Q: The target is a bacterial CBS domain-containing protein.

Target sequence: MNSIYEHMSSPVLFIGSELKAKDGIAKMIKNNISSLLVKKNGKYVGILTKTDWVDMVIKEVCDPNTVKVSETMVNPIIKIDMNETMAKASSLFEERYIRHLAVTRNDEIVGILSVKDLEKYYCQLHDKVGIAHY

Starting nanobody, numbered sequentially along the chain: QVQLQESGGGLVQAGGSLRLSCAASGITISGKEMAWYRQTPGKQRERIAIIFPGDPPLYVDSVKGRFTISRDDAKNTMYLQMNSLIPEDTAVYYCNLASVGDIDGGLFWGRGTQVTVSS

The two are predicted to dock like this:
Amino acid sequence: MNSIYEHMSSPVLFIGSELKAKDGIAKMIKNNISSLLVKKNGKYVGILTKTDWVDMVIKEVCDPNTVKVSETMVNPIIKIDMNETMAKASSLFEERYIRHLAVTRNDEIVGILSVKDLEKYYCQLHDKVGIAHY
Amino acid sequence: QVQLQESGGGLVQAGGSLRLSCAASGITISGKEMAWYRQTPGKQRERIAIIFPGDPPLYVDSVKGRFTISRDDAKNTMYLQMNSLIPEDTAVYYCNLASVGDIDGGLFWGRGTQVTVSS
């Protein structure tokens, strides 16, 4: 089955929107992950990524020691149901020009799917059917 | 210090059963998401089962119907019942726990237990 739940990252970690972005980056490094969900008032409101934070620091548009998660996160969150296909996810990444999707079960976020997860899936698919895949 | 300790691996004939355990210390498992992963040499770890607080577990297709994830919060232990084993199930099995607090949260991993299924 090529359903998203087989390929998503789960369990997921989060950080509060009012915390410093550098604390989110530290959590990513500690856990060997590249993104966190952002939570505000009990709801997920965005995604903090290592790449976006580094980009803002290099462009000198923020103070890396004080900038908040809410000021560096990507929002709004784009969601996809865990039972949708990887092909549907691929279309959504392309259509919306995004690199991360929140994966839901009954409207609750239970995972994250990234373009890297999609790339790994297609590499695995090519390996499995590599003789006849054209 | 949070520790996850897997046990119950070993050598088993195809068609047999094993029950893996993951005992947690330094953290309570109640209310937390946990998962079983497995890894064969030369491949990346794959998540095969996940258990949520209050929701039904999820399984990858390759183990659905044969494996059952469960938990005993009083013993602070998660389990994986593995039935109808096949040689393709041969792997190191890892326990994973997510503690989801803002700063002190993180992903915790066990050391792994080897499962070998002979034909």
């Amino acid at each position: 089955m090529n359903s998203i739940y087989e390929h998503m990252s789960s369990p997921v970690l989060f950080i509060g929107s009012e915390l410093k972005a550098k604390d989110g980056i530290a959590k990513m490094i500690k856990n060997n992950i590249s993104s966190l969900l952002v939570k505000k008032n009990g709801k997920y409101v965005g995604i903090l990524t290592k790449t976006d934070w580094v980009d803002m620091v290099i462009k000198e548009v923020c103070d890396p020691n004080t900038v908040k998660v809410s000021e560096t996160m990507v929002n709004p969150i784009i969601k996809i149901d865990m039972n949708e296909t990887m092909a549907k996810a691929s279309s959504l990444f392309e259509e919306r020009y995004i690199r991360h999707l929140a994966v839901t079960r009954n409207d609750e976020i239970v995972g994250i799917l990234s373009v890297k997860d999609l790339e790994k899936y297609y590499c695995q698919l090519h390996d499995k059917v590599g003789i006849a895949h054209y | 210090q949070v520790q996850l300790q897997e046990s119950g691996g070993g050598l088993v004939q195809a068609g047999g059963s094993l029950r893996l355990s993951c005992a947690a210390s330094g953290i309570t498992i109640s209310g937390k998401e946990m998962a079983w992963y497995r890894q064969t040499p030369g491949k990346q770890r794959e998540r095969i089962a996940i258990i949520f607080p209050g929701d039904p577990p999820l399984y990858v297709d390759s183990v659905k119907g044969r494996f059952t994830i469960s938990r005993d919060d009083a013993k602070n232990t998660m389990y994986l019942q593995m039935n109808s084993l096949i040689p393709e199930d041969t792997a190191v099995y890892y326990c994973n726990l997510a503690s989801v607090g803002d700063i002190d949260g993180g992903l915790f991993w066990g050391r792994g237990t080897q499962v070998t299924v002979s034909s």

A: All structures and outcomes here come from computed predictions, and none is a measurement.

Q: The first candidate makes I50->L and Y59->E in the nanobody's CDR2. What happens?

A: I50 only grazes target S10, and Y59 grazes target Y5. The candidate underperforms the starting baseline in silico by a wide margin. It has no reliable docked position, and such faint original contacts do not explain why.

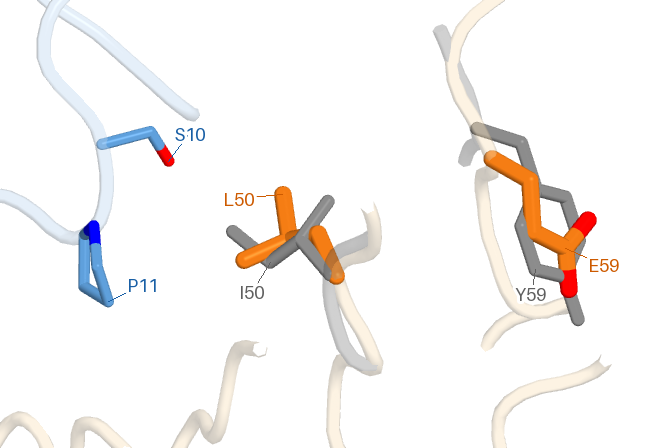
I50->L and Y59->E are overlaid on the baseline pose near target S10 and P11, with old side chains gray, new ones orange and target residues blue. Dashes in these pictures mark polar contacts in a single prediction; the discussion ignores those that don't recur across predictions.

Q: What about S99->T with D102->I, both in CDR3?

A: S99 brushes target L13. D102 hydrogen-bonds to the target's G16 backbone, rests against its L19, and bonds to its K27 through the binder's main chain. In silico, the pair badly underperforms. No dependable pose emerges. Isoleucine cannot make aspartate's side-chain hydrogen bond, which may contribute.

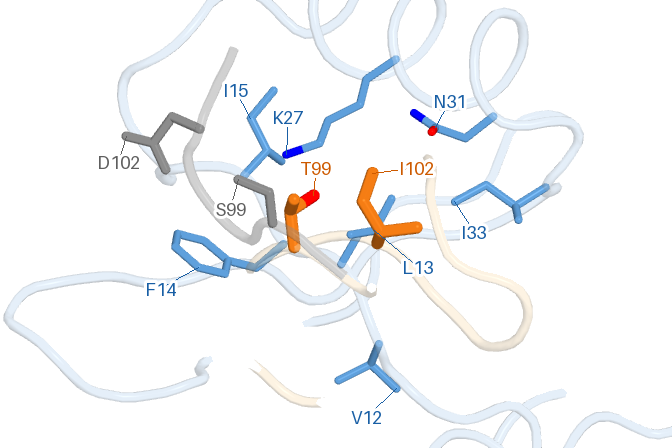
S99->T and D102->I are overlaid on the baseline pose near target L13, F14, I15 and K27.

Q: And D102->L with I103->V?

A: Beside D102 and its bond to target G16, I103 lies against target L19 and D23. This candidate also underperforms heavily in silico, and its placement is uncertain. Leucine resembles aspartate in shape but lacks its oxygens, suggesting that polarity matters here, although shortening I103 could share the blame.

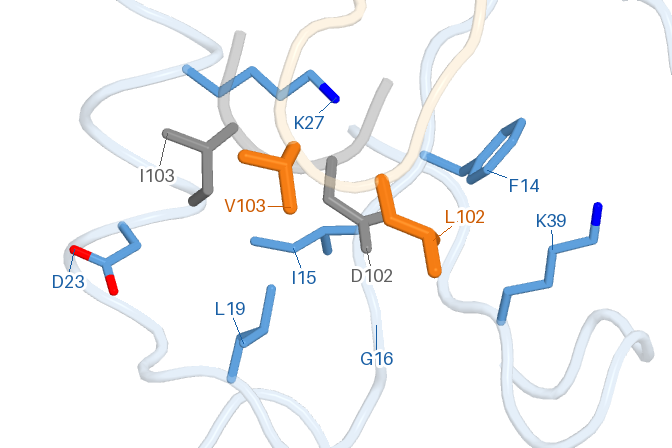
D102->L and I103->V appear with target G16, L19, D23 and K27.

Q: How does D102->Y fare alongside L107->R?

A: D102 holds the target's G16 backbone, while CDR3 residue L107 sits against target L13 and bonds to target N31 through its main chain. The result is severe underperformance in silico, with no trustworthy pose. Tyrosine may be too long for aspartate's role, and arginine would put a charge beside a hydrophobic leucine.

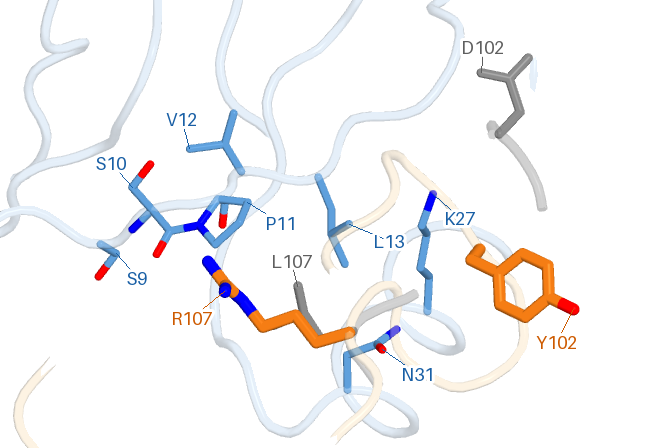
D102->Y and L107->R are overlaid on the baseline pose near target P11, L13, K27 and N31.

Q: What comes of E33->D in CDR1 and V100->Y in CDR3?

A: E33 leans on target P11, and V100 on target F14. This candidate outperforms the baseline in silico, so both edits carry forward. D33 and Y100 keep the same partners. Elsewhere, binder R47 gains packing against target S10, the binder's P57 backbone bonds to target R105, and binder D61 bonds to target Y5. Tyrosine's ring plausibly covers F14 better than valine does, but neither edit can take sole credit.

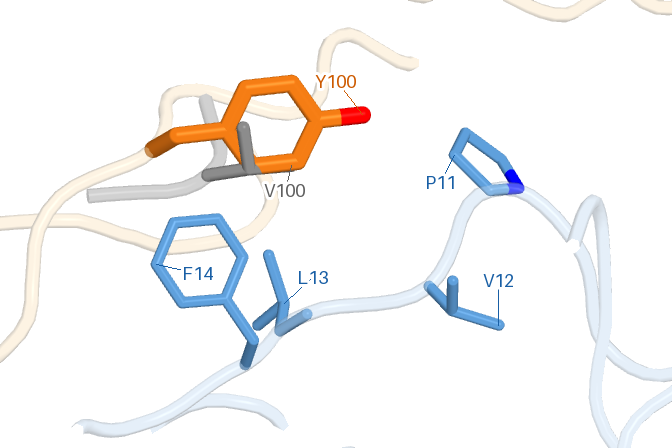
V100->Y appears with target P11, V12, L13 and F14.

Q: Next, G101->E with I103->T?

A: G101's main chain bonds to K27 on a target helix, and I103 now rests on target D23. In silico, the candidate underperforms the new baseline. E101 retains the main-chain bond, but T103 has no lasting contact, and binder D102 loses its bond to target G16. Replacing a flexible glycine may shift the loop enough to displace its neighbour.

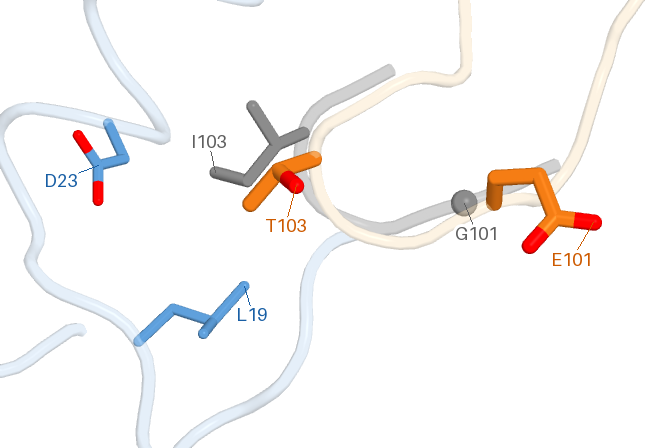
G101->E and I103->T appear with target L19 and D23.

Q: What do L58->Q and L107->Y do?

A: L58, in CDR2, nestles against target M82, and L107 meets target L13 and N31. Together the edits underperform sharply in silico, leaving the pose unresolved. Each adds a polar group near a hydrophobic target side chain, where it might give up water without finding a partner.

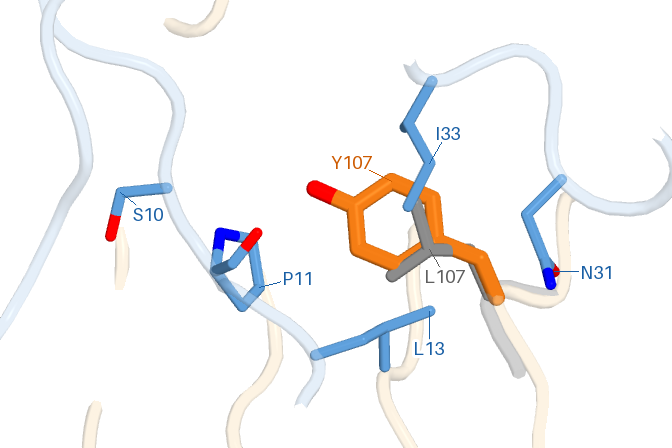
L107->Y is overlaid on the baseline pose near target P11, L13, N31 and I33.

Q: How about A98->M with D102->W?

A: A98, in CDR3, touches target P11, while D102 engages target G16, L19 and K27. The baseline stays, as this pair greatly underperforms in silico. The nanobody cannot be placed with confidence. Both replacements are much bulkier, so crowding is possible, on top of losing the aspartate's hydrogen bond.

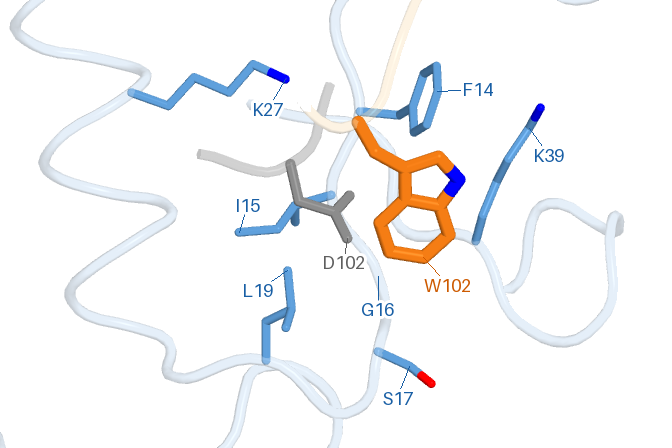
D102->W appears with target F14, G16, L19 and K27.

Q: And I50->V with L107->V?

A: In the current baseline, I50 lies against target S10 and P11, and L107 against target L13. In silico, the candidate underperforms by a long way, without a credible pose. Valine is still hydrophobic but smaller than either residue, and may fall short of this target loop.

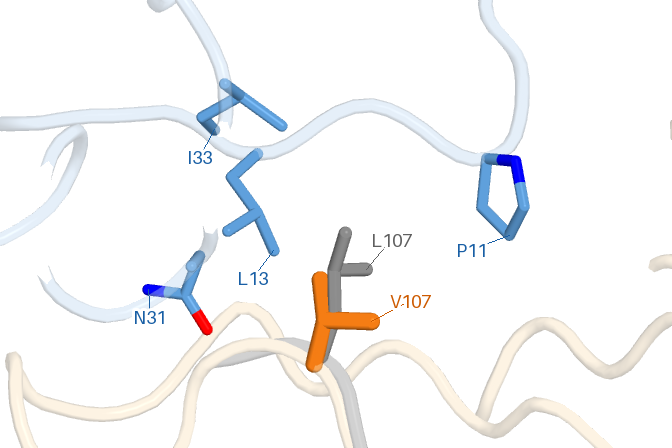
L107->V is overlaid on the baseline pose near target P11, L13, N31 and I33.

Q: What follows from L58->K and D102->I?

A: L58 covers target M82, and D102 bonds to the target's G16 backbone. Again the underperformance in silico is large and the docking uncertain. Lysine brings charge to a hydrophobic contact, and isoleucine removes a hydrogen-bond acceptor. Either could be costly.

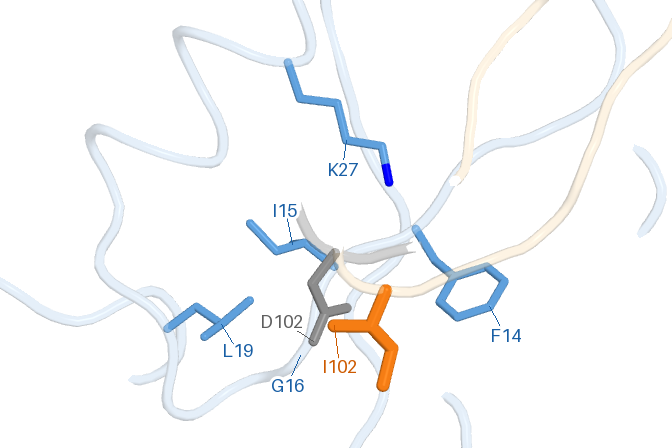
D102->I appears with target F14, G16, L19 and K27.

Q: What of S99->K with L107->V?

A: Both sit by target L13, with S99 skimming it and L107 pressed against it. The combination strongly underperforms in silico and yields no settled pose. L107->V has now accompanied this result with different partner edits, which hints that valine is too small, though lysine may also suit L13 poorly.

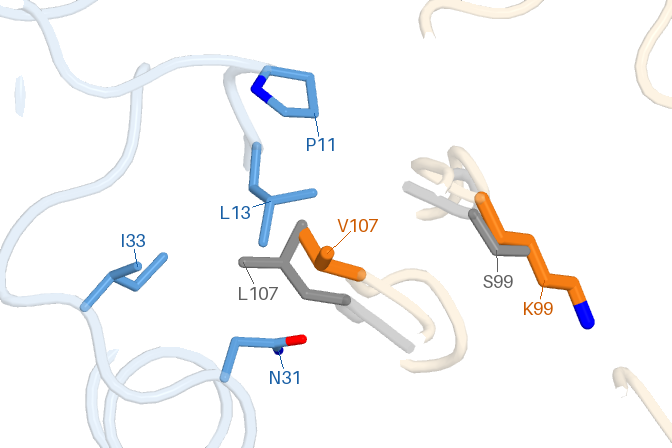
S99->K and L107->V appear with target P11, L13, N31 and I33.

Q: How does S99->W with Y100->V turn out?

A: S99 is at the fringe of target L13, and Y100 lies on target F14. The candidate underperforms in silico. Despite its size, W99 still only grazes L13, while V100 touches L13 and F14. Binder R47 loses its packing on target S10, and binder D102 its packing on target L19. This fits a preference for a ring at position 100, though the tryptophan clouds the comparison.

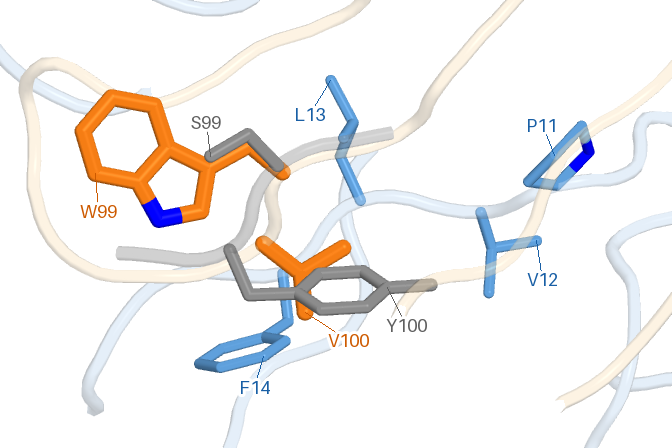
S99->W and Y100->V appear with target P11, V12, L13 and F14.

Q: What happens with I103->T and L107->F?

A: I103 rests on target D23, and L107 contacts target L13 and N31. In silico, this pair outperforms the baseline and replaces it. F107 keeps both contacts and also reaches target P11, while T103 merely brushes target K30. Binder Y37 and R47 lose contacts with target S10, as does binder A98 with target P11.

Phenylalanine may suit the site by being larger than valine or leucine, without the polar ends of tyrosine or arginine. That remains an inference, because I103->T comes with it, and that edit has also appeared in an underperforming pair.

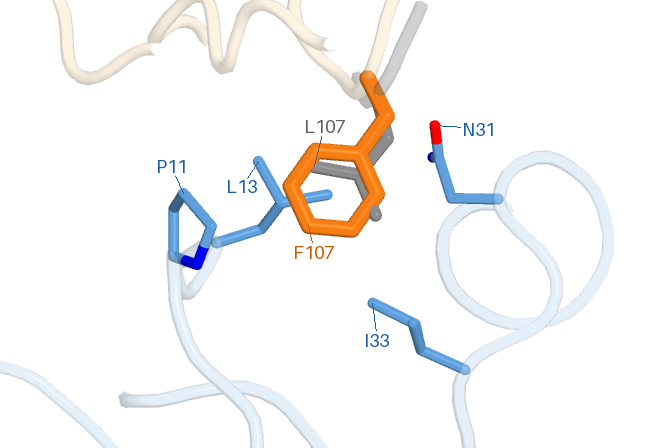
L107->F appears with target P11, L13, N31 and I33.

Q: And P56->D in CDR2 with G105->S in CDR3?

A: P56's backbone bonds to target R105, and binder G105 just reaches target K27 and K30. The candidate markedly underperforms the updated baseline in silico, with no convincing pose. An aspartate might seem a match for the arginine, but proline and glycine both shape loops in ways their replacements may not reproduce.

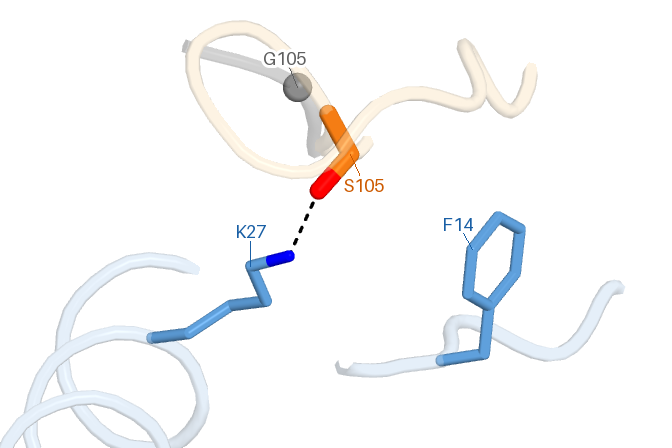
G105->S appears with target F14 and K27.

Q: What about S99->Y with G105->S?

A: S99 lightly touches target L13, and G105 sits at the edge of target K27 and K30. These edits underperform substantially in silico. Y99 makes no persistent contact. S105 settles against target L13 and F14, bonding to the F14 backbone and, through its own main chain, to K27. Binder A98 also regains target P11.

However, binder Q44, P57 and V60 lose their contacts with target K120, R105 and E6, respectively. A reshaped CDR3 may tilt the nanobody, gaining local contacts at the expense of distant ones.

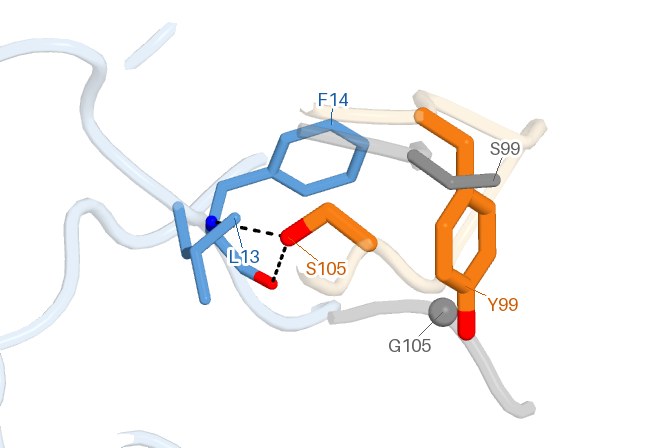
S99->Y and G105->S appear with target L13 and F14.

Q: Which design is best overall?

A: The one carrying E33->D, V100->Y, I103->T and L107->F. It far outperforms the starting nanobody in silico, although confidence in its predicted interface is only moderate.

Final sequence: QVQLQESGGGLVQAGGSLRLSCAASGITISGKDMAWYRQTPGKQRERIAIIFPGDPPLYVDSVKGRFTISRDDAKNTMYLQMNSLIPEDTAVYYCNLASYGDTDGGFFWGRGTQVTVSS

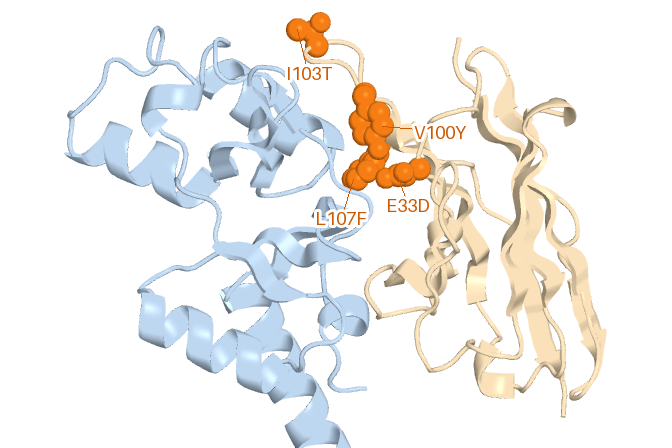
The final complex shows the target in pale blue and the binder in pale orange, with side chains that differ from the start as orange spheres.

Q: What does this target want from a binder?

A: The predictions favor hydrophobic cover over target P11, L13 and F14, with aromatic F107 and Y100 on the binder and D33 beside P11. They also favor keeping binder I50 against target S10 and P11, and binder L58 against target Y5 and M82.

Around that packing, the favored design uses hydrogen bonds. Binder D102 holds the target's G16 backbone, and the binder's main chain meets target K27 at G101, N31 at F107, and R105 at P56 and P57. The framework takes part too, though no candidate edits these residues: R47 bonds to the target backbone at Y5, M8 and S10, D61 and K64 to target Y5, and Q44 to target K120.

The predictions disfavor hydrophobic or aromatic replacements for binder D102, small or polar-tipped residues at 107, and polar ones at 58. They give no support to enlarging S99 or replacing P56, G101 or G105. Since every candidate pairs its edits, each single-position preference remains tentative.